# Side-chain edits in a minibinder for an IS200/IS605 family transposase

The target is an IS200/IS605 family transposase from a Bacteroidota bacterium.

Target sequence: MSNTYSQLYTHYVFAVQNRLSLINANWKAQLYKYMNGIIEQQGHKPFAINGIPDHVHVLVSMNPKQAPSDLLYHLKRSSSLWINQNKLVAGKFSWQEGFGAFSYGKSQIPYIVKYIENQEIHHKKQSFNEEYLEFLKLYEIEYDERYVLKPIL

Starting binder sequence: SERVERGLRALRRGLRGLENPRAAQRLYDAVEDLFRNGRVVNLDEIEISSGDRAIFFAALLPAILARR

Co-folded model of the target and the binder:
Amino acid sequence: MSNTYSQLYTHYVFAVQNRLSLINANWKAQLYKYMNGIIEQQGHKPFAINGIPDHVHVLVSMNPKQAPSDLLYHLKRSSSLWINQNKLVAGKFSWQEGFGAFSYGKSQIPYIVKYIENQEIHHKKQSFNEEYLEFLKLYEIEYDERYVLKPIL
Amino acid sequence: SERVERGLRALRRGLRGLENPRAAQRLYDAVEDLFRNGRVVNLDEIEISSGDRAIFFAALLPAILARR
Repeated sequence: MSNTYSQLYTHYVFAVQNRLSLINANWKAQLYKYMNGIIEQQGHKPFAINGIPDHVHVLVSMNPKQAPSDLLYHLKRSSSLWINQNKLVAGKFSWQEGFGAFSYGKSQIPYIVKYIENQEIHHKKQSFNEEYLEFLKLYEIEYDERYVLKPIL
Repeated sequence: SERVERGLRALRRGLRGLENPRAAQRLYDAVEDLFRNGRVVNLDEIEISSGDRAIFFAALLPAILARR
């Protein structure tokens, strides 16, 4: 309690421009390794990177010396250059402008890591509405004291 | 209430990441109905890419937290 221990956990979500399904299974692992390197080079600790052909999720324990927007700028810029320089797509790869950036508490991290790591599996096995209902149920359990939520009716 | 409005503003900021503005508006409306009326709308009727679906759930968590 007397020592400050601050872990800043930020979840980033960003998509390929125009929802193009350009991130190919043949090289996505190399992309994720490259992204891990960028994140570590910027002084942060990557917890999970995964996605499907048209978007990527990144969960990072942030070094507080750098703003989330600065990291994401470097991440998007460097990864798009890497993809284009290696000619991994026909034509030009660009990320969609915009991104989601969301902070989580430490107790939420195992759930978020599992969510990120199972993106392809969850997508195949749950409809959009089934995922929504499960999400609402889960967070009601996690936050009943602090949040008067009216989840599934 | 002010709590509901805070949650909805957080959601609107998060949904700016969606590529499809029609889907973003329908998702906003669905969550607004949840926050204001406790009604859970079936989202399977909303046409959505996997990328936009992922951004939606990432946006939903802070919106729920903001409205307590």

All structures and binding outcomes here are computed predictions, not measurements.

## The binder's loops and helix 3

Judged against the reference (the best design so far, initially the starting binder), E19Q with F56M confers no predicted change in binding. Binder Glu19 forms a salt bridge with target Arg19, whereas neutral Gln19 finds no steady partner. In helix 3, Met56 keeps target Phe128 but loses Tyr132. The pose shifts, and new contacts with target Leu133, Ile141 and Asp144 may offset the losses. Neither edit is kept.

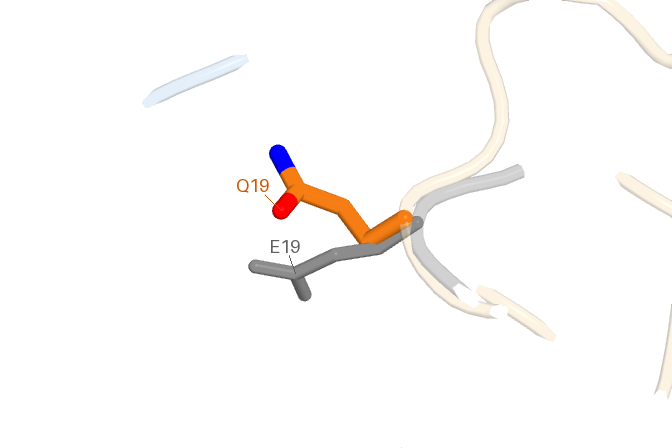
E19Q, with the old binder overlaid on the new pose and no target residue near enough to draw; close-ups show old side chains gray, new ones orange and target residues blue. In every panel, a dashed line is a polar contact in that particular model; the description keeps to bonds found in a majority of the models.

The predicted affinity conferred by S49Y with L61E trails that of the reference by a wide margin. Binder Ser49 originally lies against target Arg19, and Leu61 against Tyr104, Phe135 and Tyr139. The variant cannot be placed reliably, so its contacts are unknown. Burying a carboxylate among aromatic rings is a plausible cost, although the bulky Tyr49 may contribute.

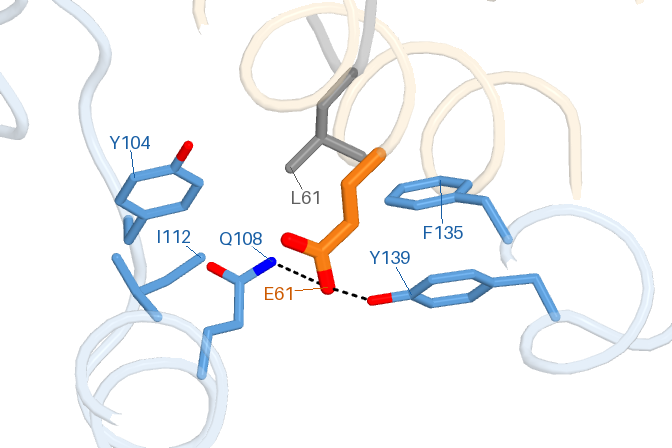
L61E beside target Tyr104, Gln108, Ile112, Phe135 and Tyr139.

The V40L/L43V variant is predicted to bind about as tightly as the reference. In the loop preceding helix 3, Leu40 keeps target Tyr132, exchanges Leu136 and Ile152 for Leu133 and Tyr143, and forms a backbone hydrogen bond with Leu149. Val43 preserves the leucine's contacts with target Phe128, Tyr132 and Asn129. The hydrophobic contacts seem rearranged without net benefit, and the reference stands.

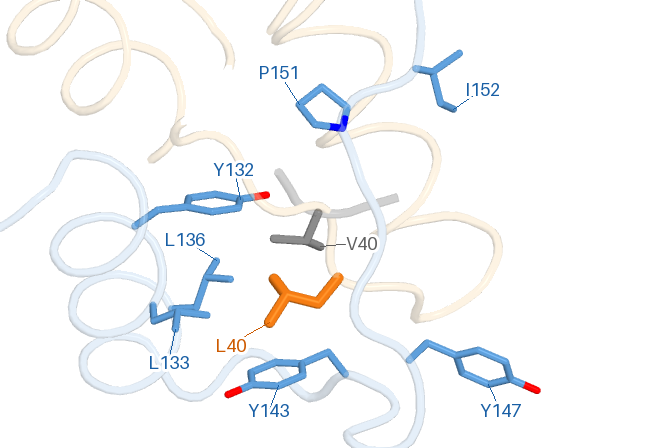
V40L among target Tyr132, Leu133, Leu136, Tyr143 and Ile152.

The L61F substitution is neutral with respect to predicted affinity. The ring retains target Phe135 and Tyr139, gives up Tyr104 and reaches Ile112 and Tyr115. This pocket appears to accommodate either hydrophobic side chain, and Leu61 stays.

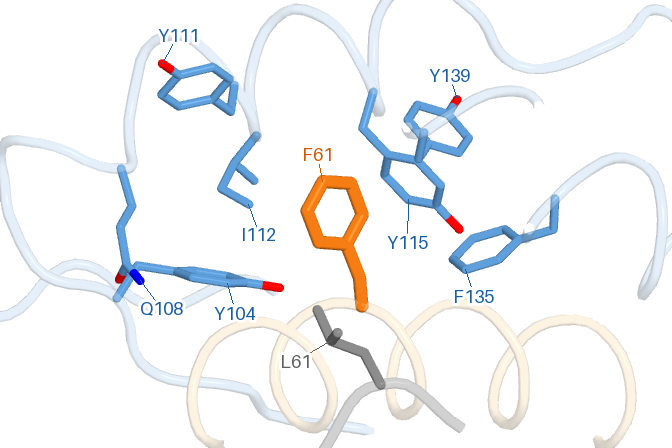
L61F with target Tyr104, Ile112, Tyr115, Phe135 and Tyr139.

Relative to the reference, S50P leaves modelled binding essentially unchanged. At the start of helix 3, binder Ser50 hydrogen-bonds to target Asp54, while Pro50 rests against Arg19 instead. Proline suits the first turn of a helix, but the lost hydrogen bond may cancel any benefit. The edit is not adopted.

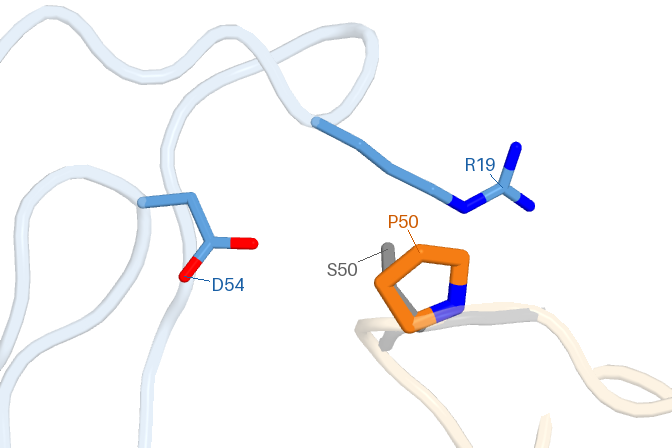
S50P near target Arg19 and Asp54, with the old binder overlaid on the new pose.

The computed affinity conferred by A59L with I64V roughly equals that of the reference. Leu59 meets only target Phe102, as the alanine does, and Val64 keeps Phe135 while adding Ile141. Both helix 3 positions seem tolerant of a change in aliphatic size, and neither edit is retained.

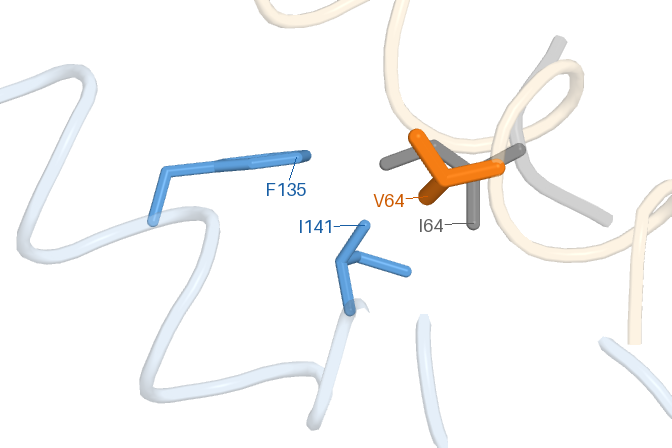
I64V near target Phe135 and Ile141, with the old binder overlaid on the new pose.

The V40T/P62Q variant is predicted to bind more tightly than the reference. Thr40 trades target Tyr132, Leu136 and Ile152 for Leu133 and Tyr143. Binder Pro62 touches only target Phe102, whereas Gln62 adds Tyr104 and a hydrogen bond to the backbone of Ser103. Removing a mid-helix proline may also steady helix 3, though the two edits cannot be credited separately. This variant becomes the reference.

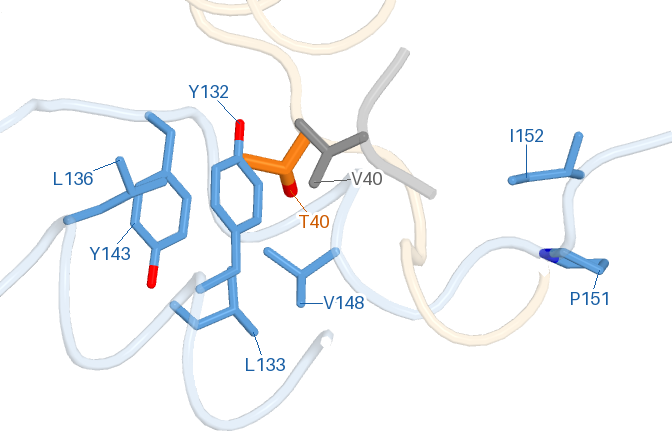
V40T among target Tyr132, Leu133, Leu136, Tyr143 and Ile152.

## Around target Phe128 and Arg19

The L27V and D44E substitutions together are neutral for predicted affinity. Val27 in helix 2 still reaches target Phe128. Binder Asp44 hydrogen-bonds to target Ser127 and the backbone of Phe128 and Asn129, while the longer Glu44 keeps only the Ser127 bond. The contacts do not explain why this loss is tolerated. The reference is unchanged.

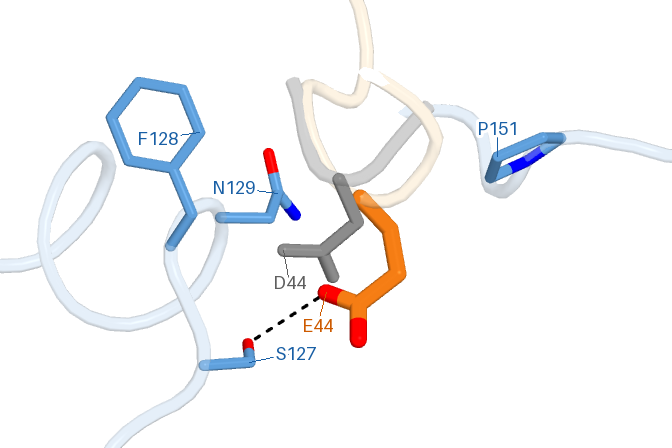
D44E beside target Ser127, Phe128 and Asn129.

Judged against the reference, N42D with R53F confers diminished predicted binding. Asp42 stays against target Asn129 and adds a backbone hydrogen bond with Leu149. Binder Arg53 forms a salt bridge with target Glu131 and hydrogen bonds to the backbone of Gln126 and Ser127. Phe53 lies against Phe128 and Glu131 but can supply none of these polar bonds, making it the likelier cause. The pair is dropped.

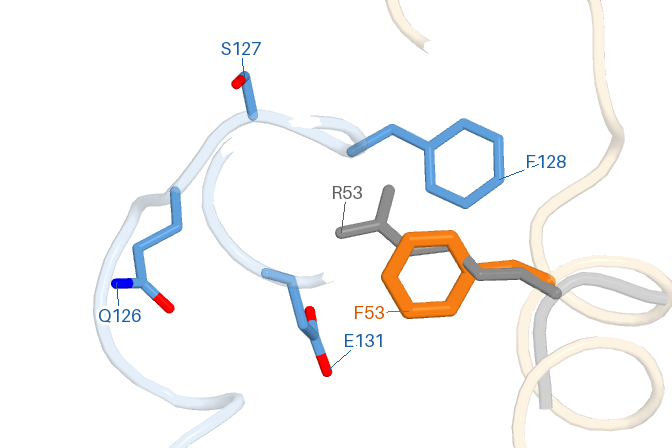
R53F with target Gln126, Ser127, Phe128 and Glu131.

The predicted affinity conferred by I48G with R67G exceeds that of the reference. Gly48 loses the isoleucine's contact with target Phe128, and position 67, at the end of helix 3, has no lasting target contact before or after. Elsewhere, binder Thr40 gains target Tyr132 and Leu43 loses a contact with Asn129. These changes offer no clear explanation. Both glycines enter the reference.

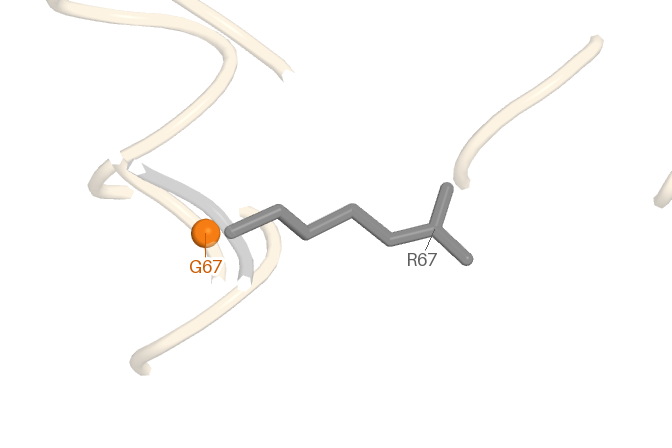
R67G, with no target residue near enough to draw.

The S49T/F57Y variant is predicted to bind less tightly than the reference. Thr49 gains a hydrogen bond to target Arg19. Tyr57 keeps the phenylalanine's neighbors, target Tyr115, Phe128, Glu131, Tyr132 and Phe135, and hydrogen-bonds to Glu131 and the Tyr132 backbone. However, binder Arg53 loses its salt bridge and Leu61 loses target Phe135. The new hydroxyl may compete for Glu131 and disturb the packing, so added hydrogen bonds need not help. Neither edit is kept.

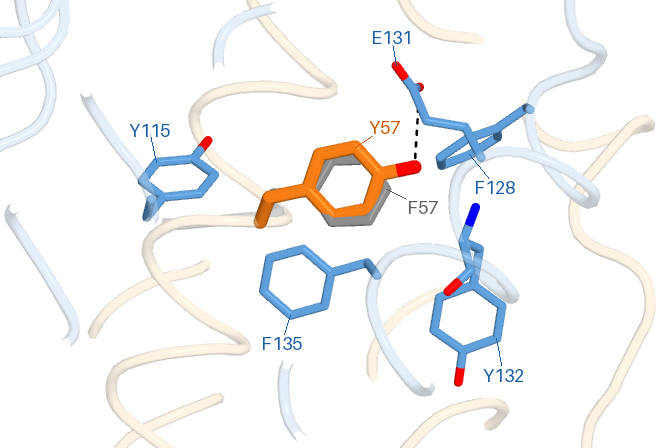
F57Y among target Tyr115, Phe128, Glu131, Tyr132 and Phe135.

The S50P substitution, made in the current reference, enhances predicted affinity. Here Ser50 only grazes target Arg19, while Pro50 sits against both Arg19 and Asp54. Binder Glu19 also gains target Gln96, and Ile55 gains Gly100. Unlike in the starting binder, the serine has no hydrogen bond to give up, which may explain the different result. Pro50 is carried forward.

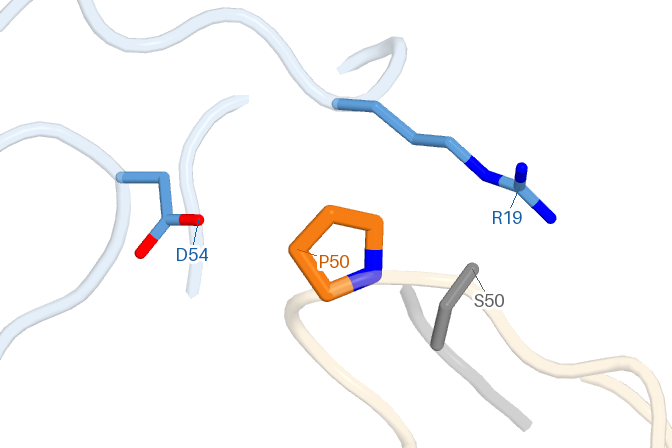
S50P beside target Arg19 and Asp54, with the old binder overlaid on the new pose.

Compared with the reference, R26M with F56Y greatly diminishes modelled binding. Met26 in helix 2 settles against target Ile152, which the arginine only brushes. Tyr56 keeps target Phe128 but loses Tyr132, as Met56 does in the neutral variant, so that loss alone is an unlikely explanation. The neighboring loop may be displaced: binder Asp44 loses its bond to target Ser127, and Arg39 approaches the like-charged target Lys150. Both edits are discarded.

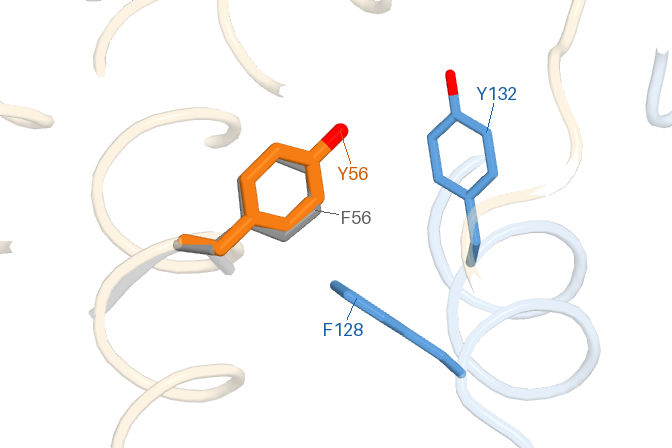
F56Y beside target Phe128 and Tyr132.

## The target's C-terminal loop and strands

The predicted affinity conferred by T40L falls far below that of the reference. Leu40 keeps target Leu133 and Tyr143 and adds Tyr132, Val148 and a backbone hydrogen bond with Leu149. Across the interface, however, binder Ile55 loses target Val13 and Gly100, and Glu19 loses Gln96. Leucine is tolerated earlier alongside L43V, so the cost probably depends on context, with a local gain pulling the binder from other contacts. Thr40 stays.

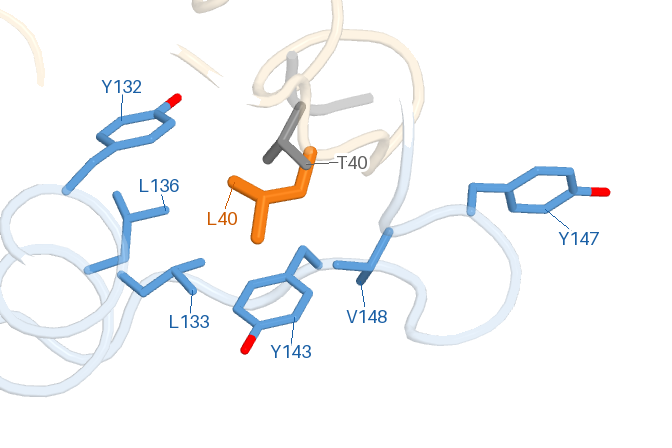
T40L among target Tyr132, Leu133, Tyr143 and Val148.

The D33V/S49P variant is expected to bind less tightly than the reference. Position 33 in helix 2 has no steady target partner in either form. Binder Ser49 now hydrogen-bonds to target Gln96, a bond that Pro49 lacks. Binder Pro50 also loses target Asp54, and Ile55 loses Val13. Consecutive prolines may constrain the entry to helix 3, though an effect of Val33 is not excluded. The pair is rejected.

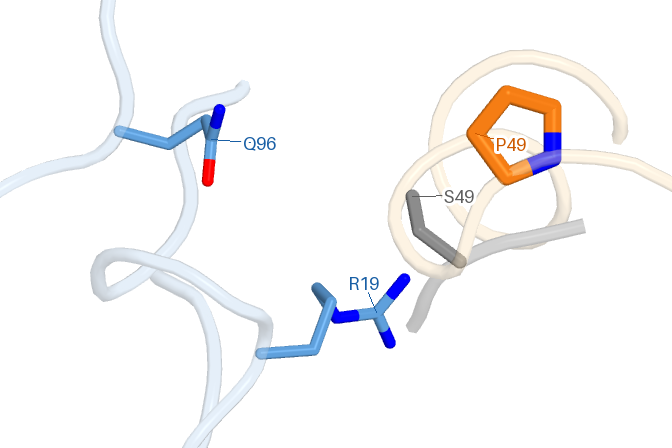
S49P near target Arg19 and Gln96.

The R53S and I55V substitutions together sharply reduce predicted affinity. Ser53 keeps target Phe128 but loses the Glu131 salt bridge and the bonds to the Gln126 and Ser127 backbone. Binder Ile55 covers target Val13, Phe99 and Gly100, whereas the shorter Val55 merely skims Phe102. Helix 3 apparently loosens on both flanks, and a new salt bridge from binder Asp52 to target Arg19 does not compensate. The reference stands.

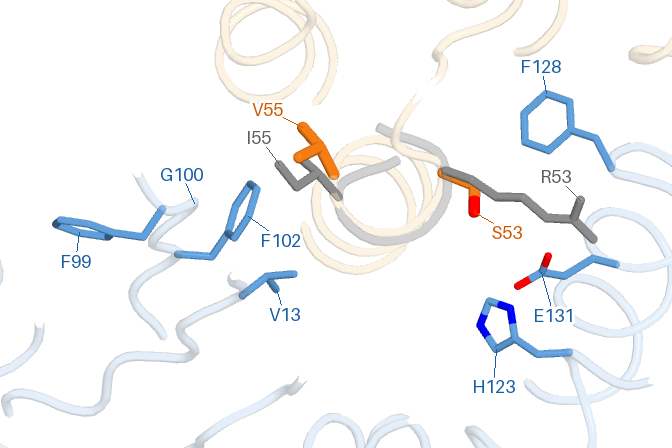
R53S and I55V with target Val13, Phe99, Gly100, Phe102, Phe128 and Glu131.

## Helix 3 and the loop before it

Judged against the current reference, L61F confers no appreciable change in predicted binding. Leu61 already touches target Ile112, Tyr115, Phe135 and Tyr139. The ring adds Tyr111, while binder Pro50 loses target Asp54. Leucine again seems sufficient for this pocket and is retained.

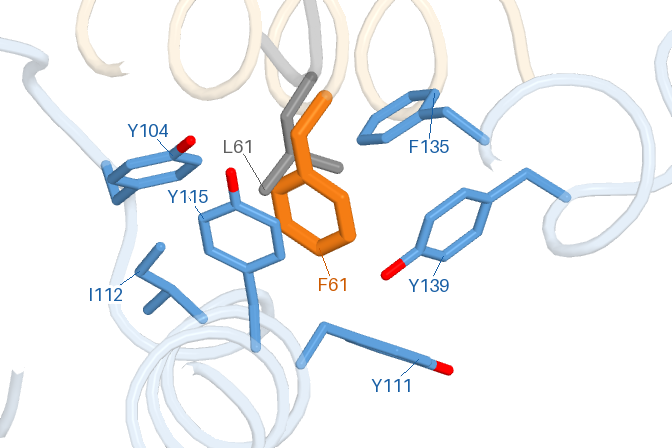
L61F among target Tyr111, Ile112, Tyr115, Phe135 and Tyr139.

The computed affinity conferred by G14F with Q62V is far lower than that of the reference. No dependable pose emerges. Binder Gly14 in helix 1 lies just within reach of target Phe102, where a phenyl ring might not fit. Valine cannot reproduce the hydrogen bond from the Gln62 side chain to the target Ser103 backbone, and it is less favorable in a helix. Either edit could be responsible, and neither is kept.

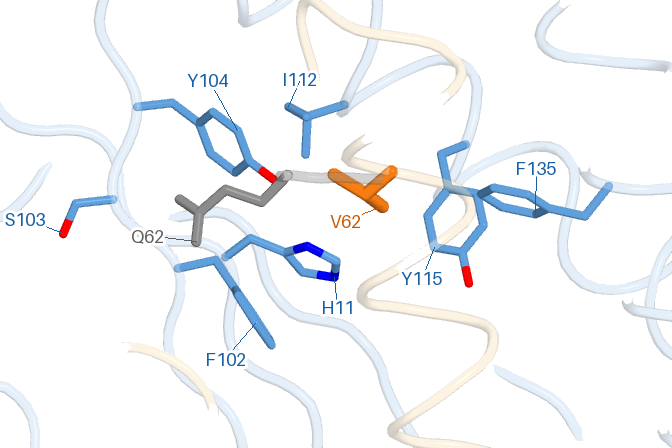
Q62V near target Phe102, Ser103 and Tyr104, with the variant overlaid on the earlier design's pose.

The N42D/G48I variant is predicted to bind more tightly than the reference. Asp42 remains against target Asn129, and binder Leu43 regains its packing there. Ile48 gives up the glycine's backbone hydrogen bond to target Arg19 and restores contact with Phe128. Because swaps in both directions at position 48 accompany gains, each with a different partner edit, neither residue is established as preferable. Both edits are carried forward.

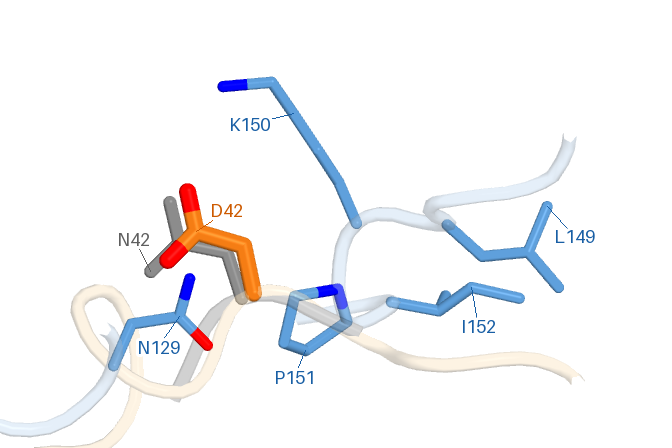
N42D with target Asn129, Leu149, Lys150, Pro151 and Ile152.

## What the predictions favor

This last variant is the best design overall. It carries V40T, N42D, S50P, P62Q and R67G, has a confidently modelled interface, and is predicted to bind far better than the starting binder.

Final binder sequence: SERVERGLRALRRGLRGLENPRAAQRLYDAVEDLFRNGRTVDLDEIEISPGDRAIFFAALLQAILAGR

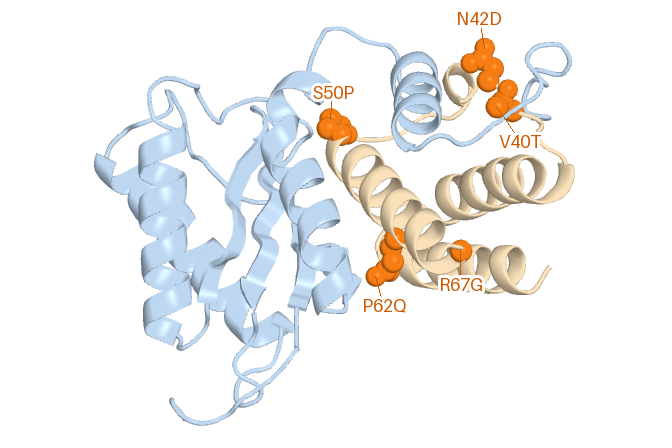
The final complex, with the target pale blue, the binder pale orange and side chains that differ from the start as orange spheres.

The predictions favor a hydrophobic face on helix 3. Binder Phe56, Phe57, Leu60, Leu61 and Ile64 together cover target Phe128, Tyr132, Phe135 and their neighbors, while Ile55 reaches Val13 and Gly100. Position 61 accepts leucine or phenylalanine, and aliphatic swaps at 59 and 64 are tolerated.

Around this face, the favored designs place polar groups against target backbone. Binder Arg53 engages target Gln126 and Ser127 and pairs with Glu131, Gln62 bonds to Ser103, and Asp44 bonds to Ser127 through Asn129, although Glu44 is tolerated. Threonine is favored over leucine at 40, and proline over serine at 50, but both preferences depend on the surrounding sequence.

The predictions argue against removing Arg53, shortening Ile55, adding hydroxyls at 56 or 57, placing a charge at 61, replacing Ser49, or combining bulk at 14 with valine at 62. These cautions all come from paired edits, so individual blame remains uncertain. Extra local contacts are a poor guide when they cost contacts elsewhere on the target.